# Side-chain edits in a nanobody against a CYTH domain protein

The starting design is a 123-residue nanobody (VHH) modelled against a CYTH domain-containing protein from Bacillales. It sits across helices, strands and a loop of the target, using all three CDRs and part of its framework. All structures and binding effects here are computed, and none was measured experimentally.

Target sequence: MSQEIEIEFKNLLTKDEYLKLKNTYTNHKMITQENHYFDTPFFHLKDMGSALRIREKSYGFQLTLKQPVKEGILETHQKLTPSEAKDMLENGGLIAGEVSDLLVKAGIPIQEIIHFGSLKTDRIEVPLGNNLLVLDHSKYLNKEDFEMEFEVKDRIEGESIFKKLLSNYKIPVRKTDNKIKRFYQEKIRQAT

Starting design: EVQLVESGGGVVQPGRSLRLSCAASGFTFSDYLMHWVRQAPGKGLEWIGNINKHGTLVYNPSLKSLVTISRDDSTNTLYLQMNSLRAEDTAIYYCARKGYVLFEAPLFYFTYWGKGTLVTVSS

Numbering is sequential along each chain and follows no antibody scheme. Binder residues 31 to 33 in CDR1 and Arg97, Lys98 and Tyr100 in CDR3 gather around the target's helical Glu90 and Asn91. To one side, binder Trp47, Val58 and Pro61 rest against the target loop carrying Pro41 and Phe42. Each round makes one edit to the parent, the best design so far.

## Round 1: Y32R

Binder Tyr32 in CDR1 hydrogen-bonds to target Glu90 and lies against it and Asn91. The binder with Y32R is a far weaker predicted hit than the parent, and no reliable pose emerges. Although arginine could pair with glutamate, its charge may be unwelcome near target Lys86 and the binder's own basic residues.

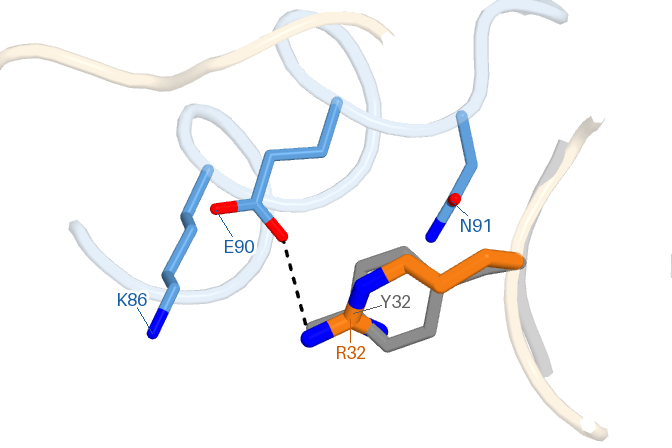
Y32R with target Lys86, Glu90 and Asn91, showing the old side chain in gray, the new one in orange and target residues in blue. Each close-up shows one of several predicted models, with close polar atoms joined by dashes; a bond that most other predictions lack is treated as absent in the text.

## Round 2: R97K

Binder Arg97 in CDR3 forms a salt bridge with target Glu90. Modelling suggests that with R97K the binder loses affinity. Lys97 holds no lasting contact, although binder Tyr109 now meets target His115. Charge alone seems insufficient: the bridge probably needs arginine's reach and its broad guanidinium group.

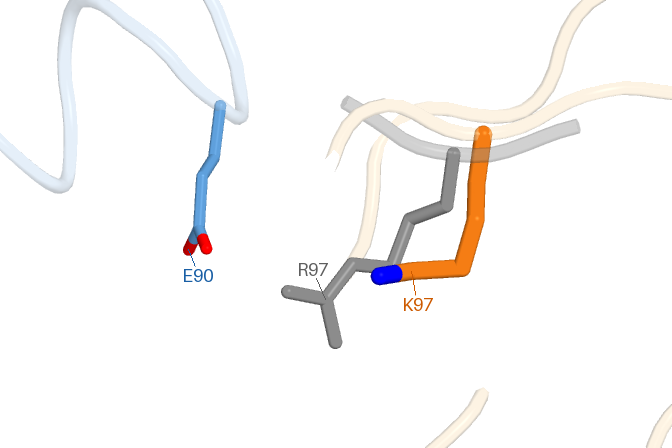
R97K beside target Glu90.

## Round 3: L33S

Binder Leu33 in CDR1 rests against target Asn91 and hydrogen-bonds to it through the backbone. The predicted effect of L33S is much weaker binding, with no dependable placement on the target. Serine can offer the same backbone bond, so the loss of leucine's bulk and nonpolar surface is the likelier cause.

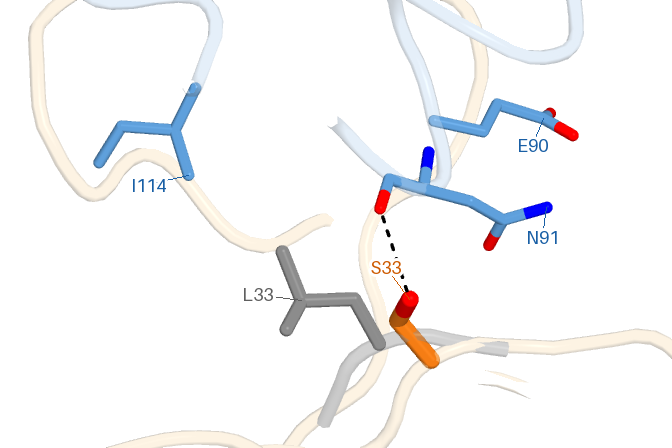
L33S with target Glu90, Asn91 and Ile114.

## Round 4: V58Y

Binder Val58 in CDR2 packs against target Phe42 and Glu112. The binder bearing V58Y falls far below the parent in the predictions, and its pose is uncertain. A space that suits compact valine may be too tight for a phenol ring.

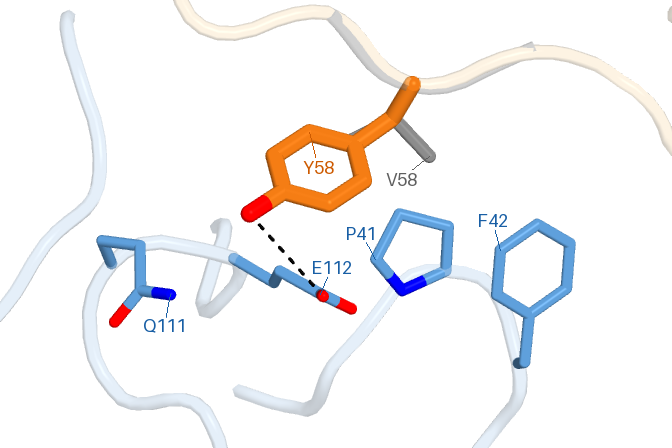
V58Y with target Pro41, Phe42, Gln111 and Glu112.

## Round 5: L33D

This edit puts aspartate where binder Leu33 lies against target Asn91. L33D is predicted to impair binding severely, leaving no well-defined complex. Like serine, aspartate is short and polar and probably cannot replace leucine's packing. Its charge may also repel target Glu90.

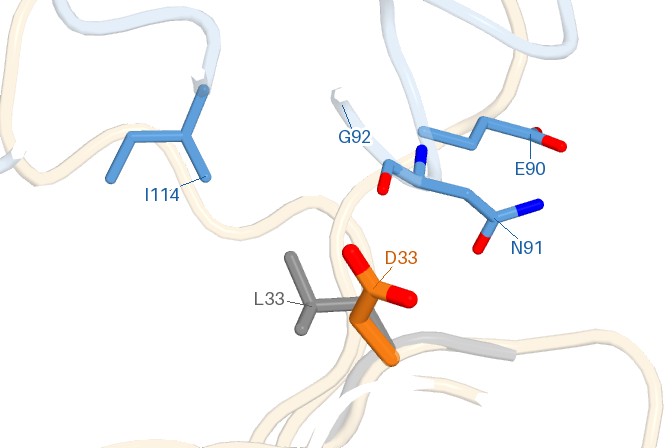
L33D laid onto the parent's pose, with target Glu90, Asn91, Gly92 and Ile114.

## Round 6: Y100R

Binder Tyr100 in CDR3 contacts target Glu56, Phe61, Lys86 and Leu89, hydrogen-bonding to Glu56 by its side chain and to Glu90 by its backbone. The computed effect of Y100R on binding is strongly unfavorable, and the variant finds no settled position. A flexible, charged side chain is probably a poor substitute for an aromatic ring on this partly nonpolar surface.

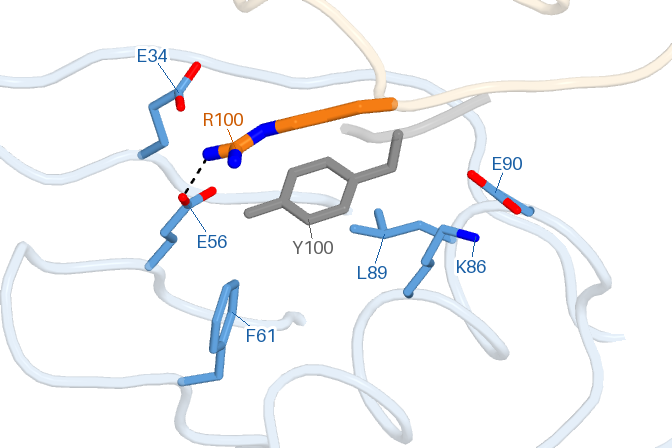
Y100R with target Glu34, Glu56, Phe61, Lys86, Leu89 and Glu90.

## Round 7: A105F

Binder Ala105 in CDR3 makes no consistent contact with the target. The binder with A105F is a stronger predicted hit than the parent, and the edit is carried forward.

Phe105 lies across target Thr32, Glu56, Lys57 and Ser58, and the pose shifts. Binder Thr56 reaches target Gln111, and the backbone of binder Leu107 hydrogen-bonds to target Glu56. Binder Tyr100 gives up its bond to Glu56 and its packing against Lys86 while gaining a hydrogen bond to target His115. The new ring probably helps by covering surface that alanine cannot reach, since even polar residues offer carbon atoms to pack against.

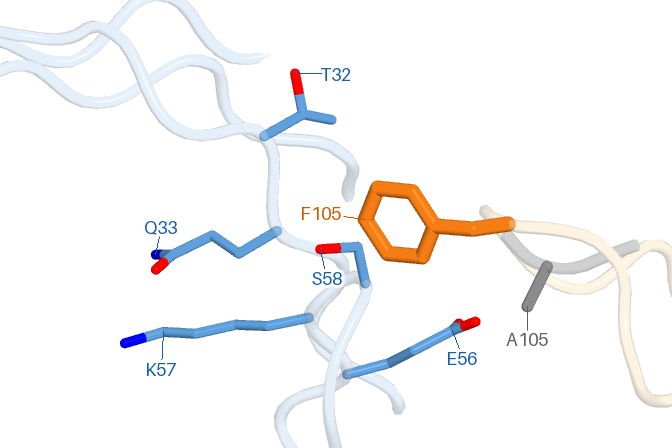
A105F with target Thr32, Gln33, Glu56, Lys57 and Ser58.

## Round 8: R97H

In the new parent, binder Arg97 still pairs with target Glu90. Modelling suggests a large loss of affinity upon R97H and yields no trustworthy pose. Histidine is shorter and mostly uncharged at neutral pH, so it is unlikely to sustain the salt bridge.

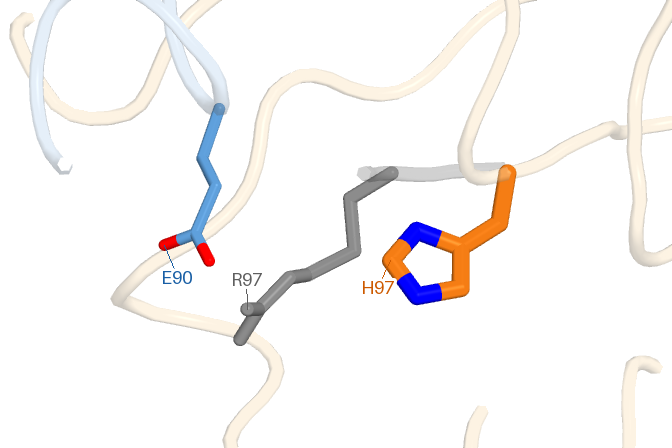
R97H beside target Glu90.

## Round 9: Y100R

Binder Tyr100 now rests on target Leu89 and Glu90, with a backbone hydrogen bond to Glu90 and a side-chain bond to His115. The expected effect of Y100R in this setting is much weaker binding, and the complex is poorly defined. The same result from a shifted pose suggests that the ring matters more than any particular partner of its hydroxyl.

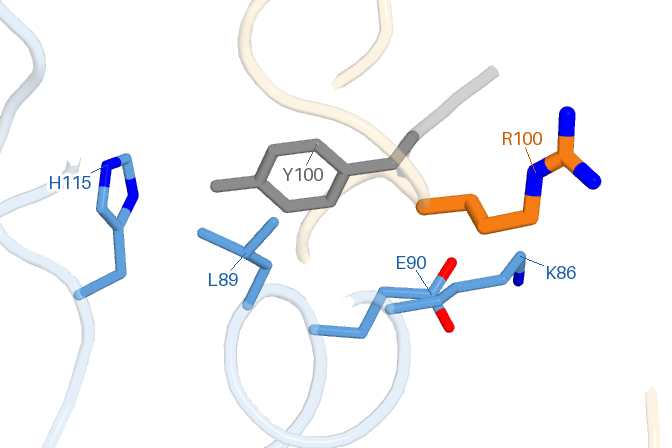
Y100R laid onto the parent's pose, with target Lys86, Leu89, Glu90 and His115.

## Round 10: K98N

Binder Lys98 in CDR3 lies along target Glu90 and hydrogen-bonds to the backbone and side chain of His115. The binder bearing K98N is predicted to underperform the parent by a wide margin and cannot be placed reliably. Asparagine is probably too short to reach His115, and it removes a positive charge beside Glu90.

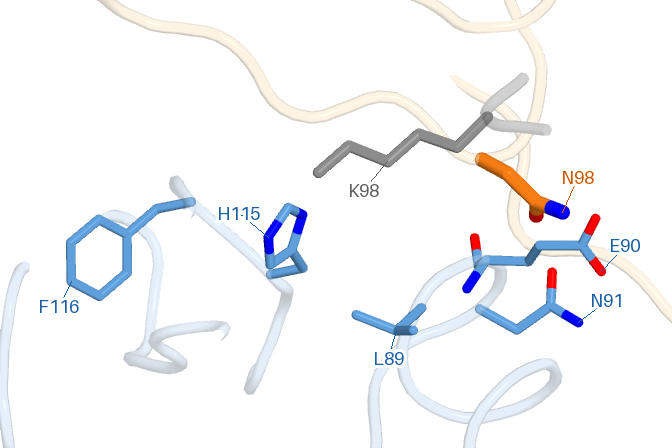
K98N laid onto the parent's pose, with target Leu89, Glu90, Asn91, His115 and Phe116.

## Round 11: Y32T

Binder Tyr32 retains its hydrogen bond to target Glu90 and its packing against Glu90 and Asn91. Introduced into this parent, Y32T has little or no effect on predicted binding and is not kept. Thr32 only grazes Asn91, while binder Asn52 gains a hydrogen bond to the backbone of target Gln111. The tyrosine contacts thus appear dispensable or replaceable, which suggests that Y32R suffers mainly from what arginine introduces.

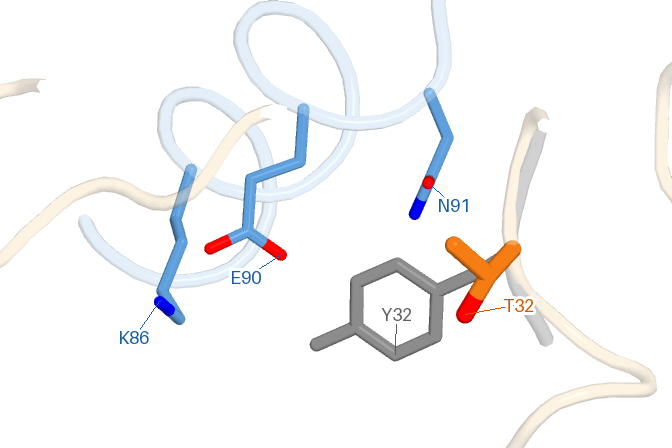
Y32T with target Lys86, Glu90 and Asn91.

## Round 12: D31K

Binder Asp31 in CDR1 touches the target only through a backbone hydrogen bond to Asn91. The computed effect of D31K on binding is favorable, and this variant becomes the parent.

Lys31 keeps that bond and adds no contact of its own. Elsewhere, the backbone of binder Tyr100 bonds to target Lys86, and binder Leu102 meets target Pro82. Local contacts do not explain the gain, though the charge reversal may suit a target helix carrying Asp87 and Glu90.

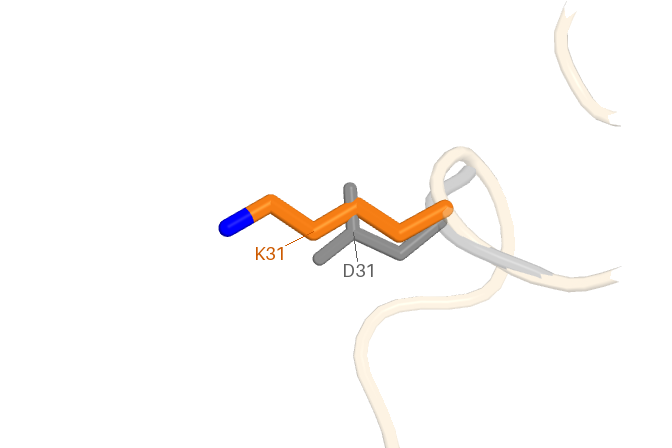
D31K, with no target residue close enough to be drawn.

## Round 13: R97T

Binder Arg97 bridges to target Glu90 but also sits near the like charge of target Lys86. The binder with R97T is a far weaker predicted hit than the parent and has no convincing pose. Any relief from repulsion is apparently outweighed by losing the salt bridge, which short, neutral threonine cannot form.

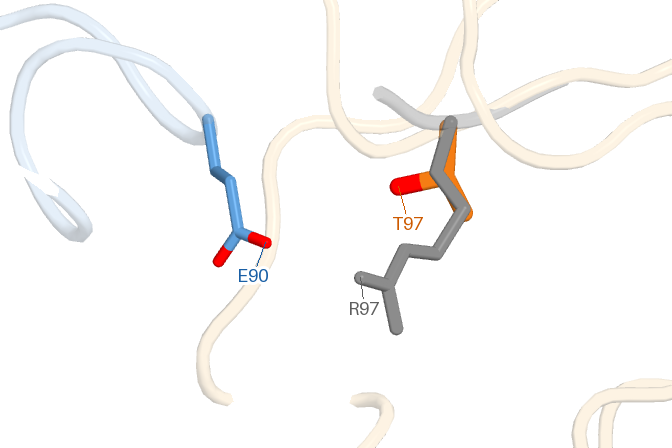
R97T laid onto the parent's pose, beside target Glu90.

## Round 14: G99T

Binder Gly99 in CDR3 only brushes target Glu90. Modelling suggests that G99T costs the binder affinity.

Thr99 hydrogen-bonds to Glu90, binder Leu102 and Phe103 reach target Phe61, and the backbone bond to target Glu56 passes from binder Leu107 to Phe103. Binder Arg97 is no longer close to Lys86, but it also loses its salt bridge. Threonine may displace arginine from Glu90, an exchange the added contacts do not seem to repay.

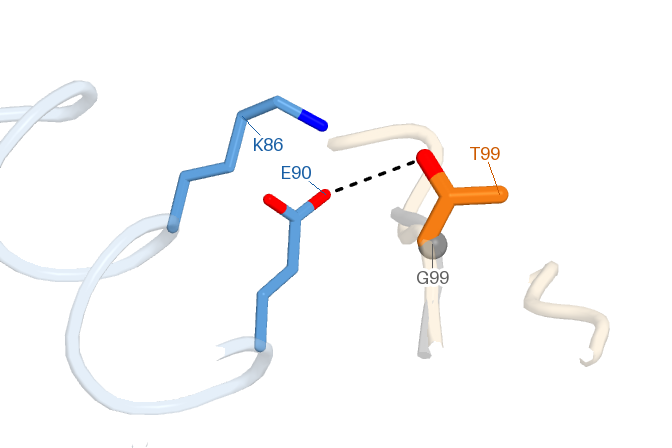
G99T with target Lys86 and Glu90.

## Round 15: Y32P

This edit places proline in CDR1, where binder Tyr32 bonds to target Glu90 and leans on it and Asn91. The predicted effect of Y32P is much weaker binding, with no clear docking position. Because threonine is tolerated here, the missing ring is an unlikely explanation. Proline may instead distort the backbone through which the flanking binder residues hold Asn91.

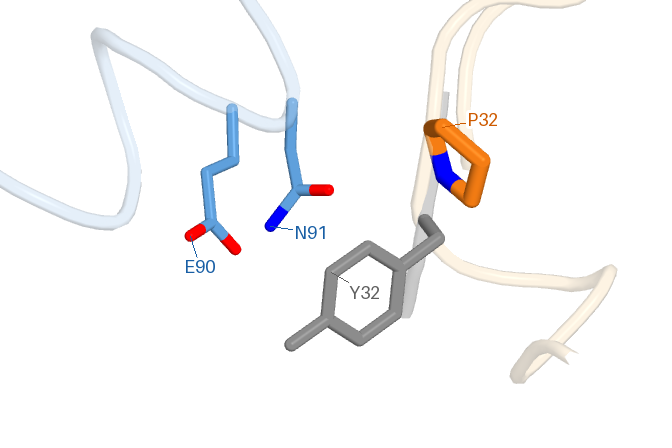
Y32P with target Glu90 and Asn91.

## Round 16: P106N

Binder Pro106 in CDR3 rests against Glu34 on a target strand. The binder bearing P106N outperforms the parent in the predictions and replaces it.

Asn106 makes a backbone hydrogen bond to Glu34. Binder Tyr100 now bonds to target Glu34 and His36 and packs against His36, giving up its His115 bond and its packing against Glu90. Binder Arg97 also ceases to sit near target Lys86. Removing proline frees a backbone NH and loosens the loop, which may matter more than the asparagine side chain itself.

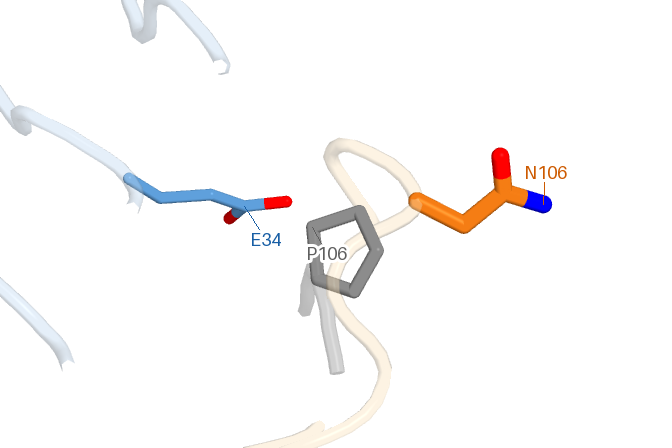
P106N beside target Glu34, with the old binder laid onto the new pose.

## Round 17: L33Q

Binder Leu33 still lies against target Asn91 and bonds to it through the backbone. In this parent, L33Q is predicted to impair binding. Gln33 keeps those contacts and adds a hydrogen bond to the Asn91 backbone, so contacts alone do not explain the decline. Glutamine may preserve packing better than serine or aspartate while still paying a cost for partly burying a polar group.

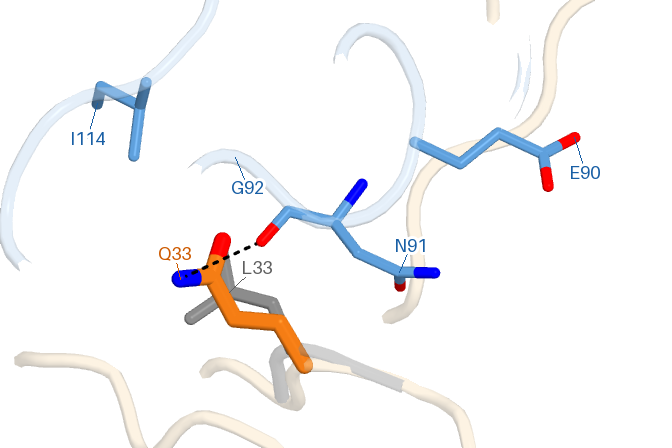
L33Q with target Glu90, Asn91, Gly92 and Ile114.

## Round 18: K98N

Binder Lys98 now contacts target Glu90 and hydrogen-bonds to His115 only at its backbone. The computed effect of K98N on binding is strongly unfavorable, and no credible pose results. As in round 10, lysine's length and charge both seem plausible requirements, and this edit does not separate them.

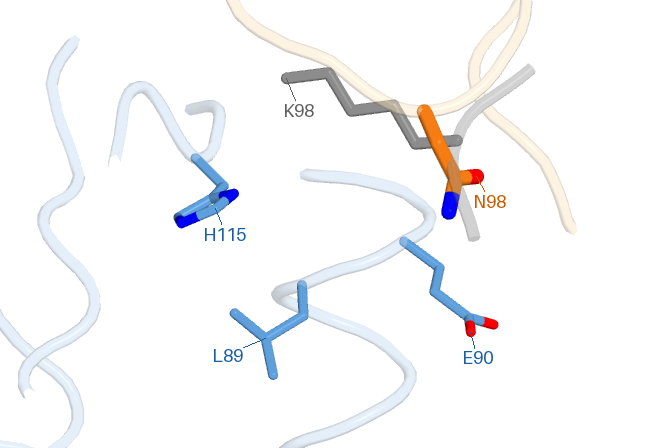
K98N with target Leu89, Glu90 and His115.

## The design with A105F, D31K and P106N

The best design overall carries A105F, D31K and P106N, and its predicted binding is far better than that of the start.

Final sequence: EVQLVESGGGVVQPGRSLRLSCAASGFTFSKYLMHWVRQAPGKGLEWIGNINKHGTLVYNPSLKSLVTISRDDSTNTLYLQMNSLRAEDTAIYYCARKGYVLFEFNLFYFTYWGKGTLVTVSS

Its interface is modelled with confidence. CDR1 holds target Glu90 and Asn91, while CDR2 and the framework cover target Pro41, Phe42, Gln111 and Glu112. CDR3 spreads from the helix onto the strands. Binder Phe105 covers target residues 32 to 34 and 56 to 58, binder Leu107 and Tyr109 lie along the stretch from target His115 to Lys120, and the loop's backbone bonds to target Glu34, Glu56 and Lys120.

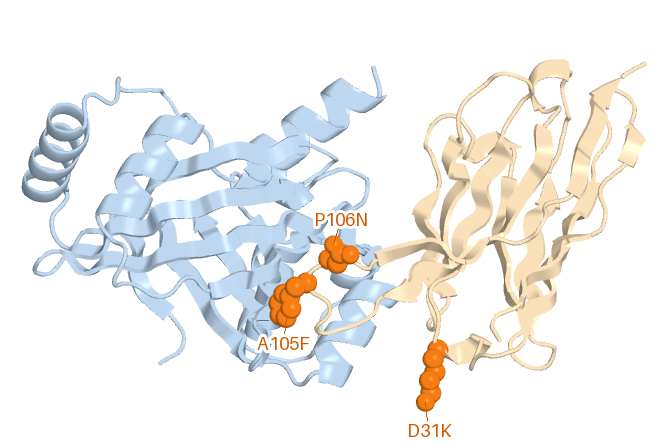
The whole final complex, with the target in pale blue, the binder in pale orange and the side chains changed by D31K, A105F and P106N as orange spheres.

## What this target wants from a binder

The predictions favor a binder anchored around target Glu90 and Asn91. On the binder, that means arginine at 97 for the salt bridge, lysine at 98 to reach target His115, tyrosine at 100 for packing and hydrogen bonds, and nonpolar leucine at 33. Toward the target's strands, they favor a large aromatic side chain at binder position 105 and a residue at 106, such as asparagine, whose backbone can donate a hydrogen bond. Lysine is preferred to aspartate at 31, and position 32 accepts tyrosine or threonine.

They disfavor shorter side chains at binder positions 97 and 98, polar residues at 33, arginine at 32 or 100, and proline at 32. They also favor keeping compact valine at 58 over tyrosine, and glycine at 99 over threonine. An added hydrogen bond is not enough to improve predicted binding when it comes at the expense of the Glu90 salt bridge or the leucine beside Asn91.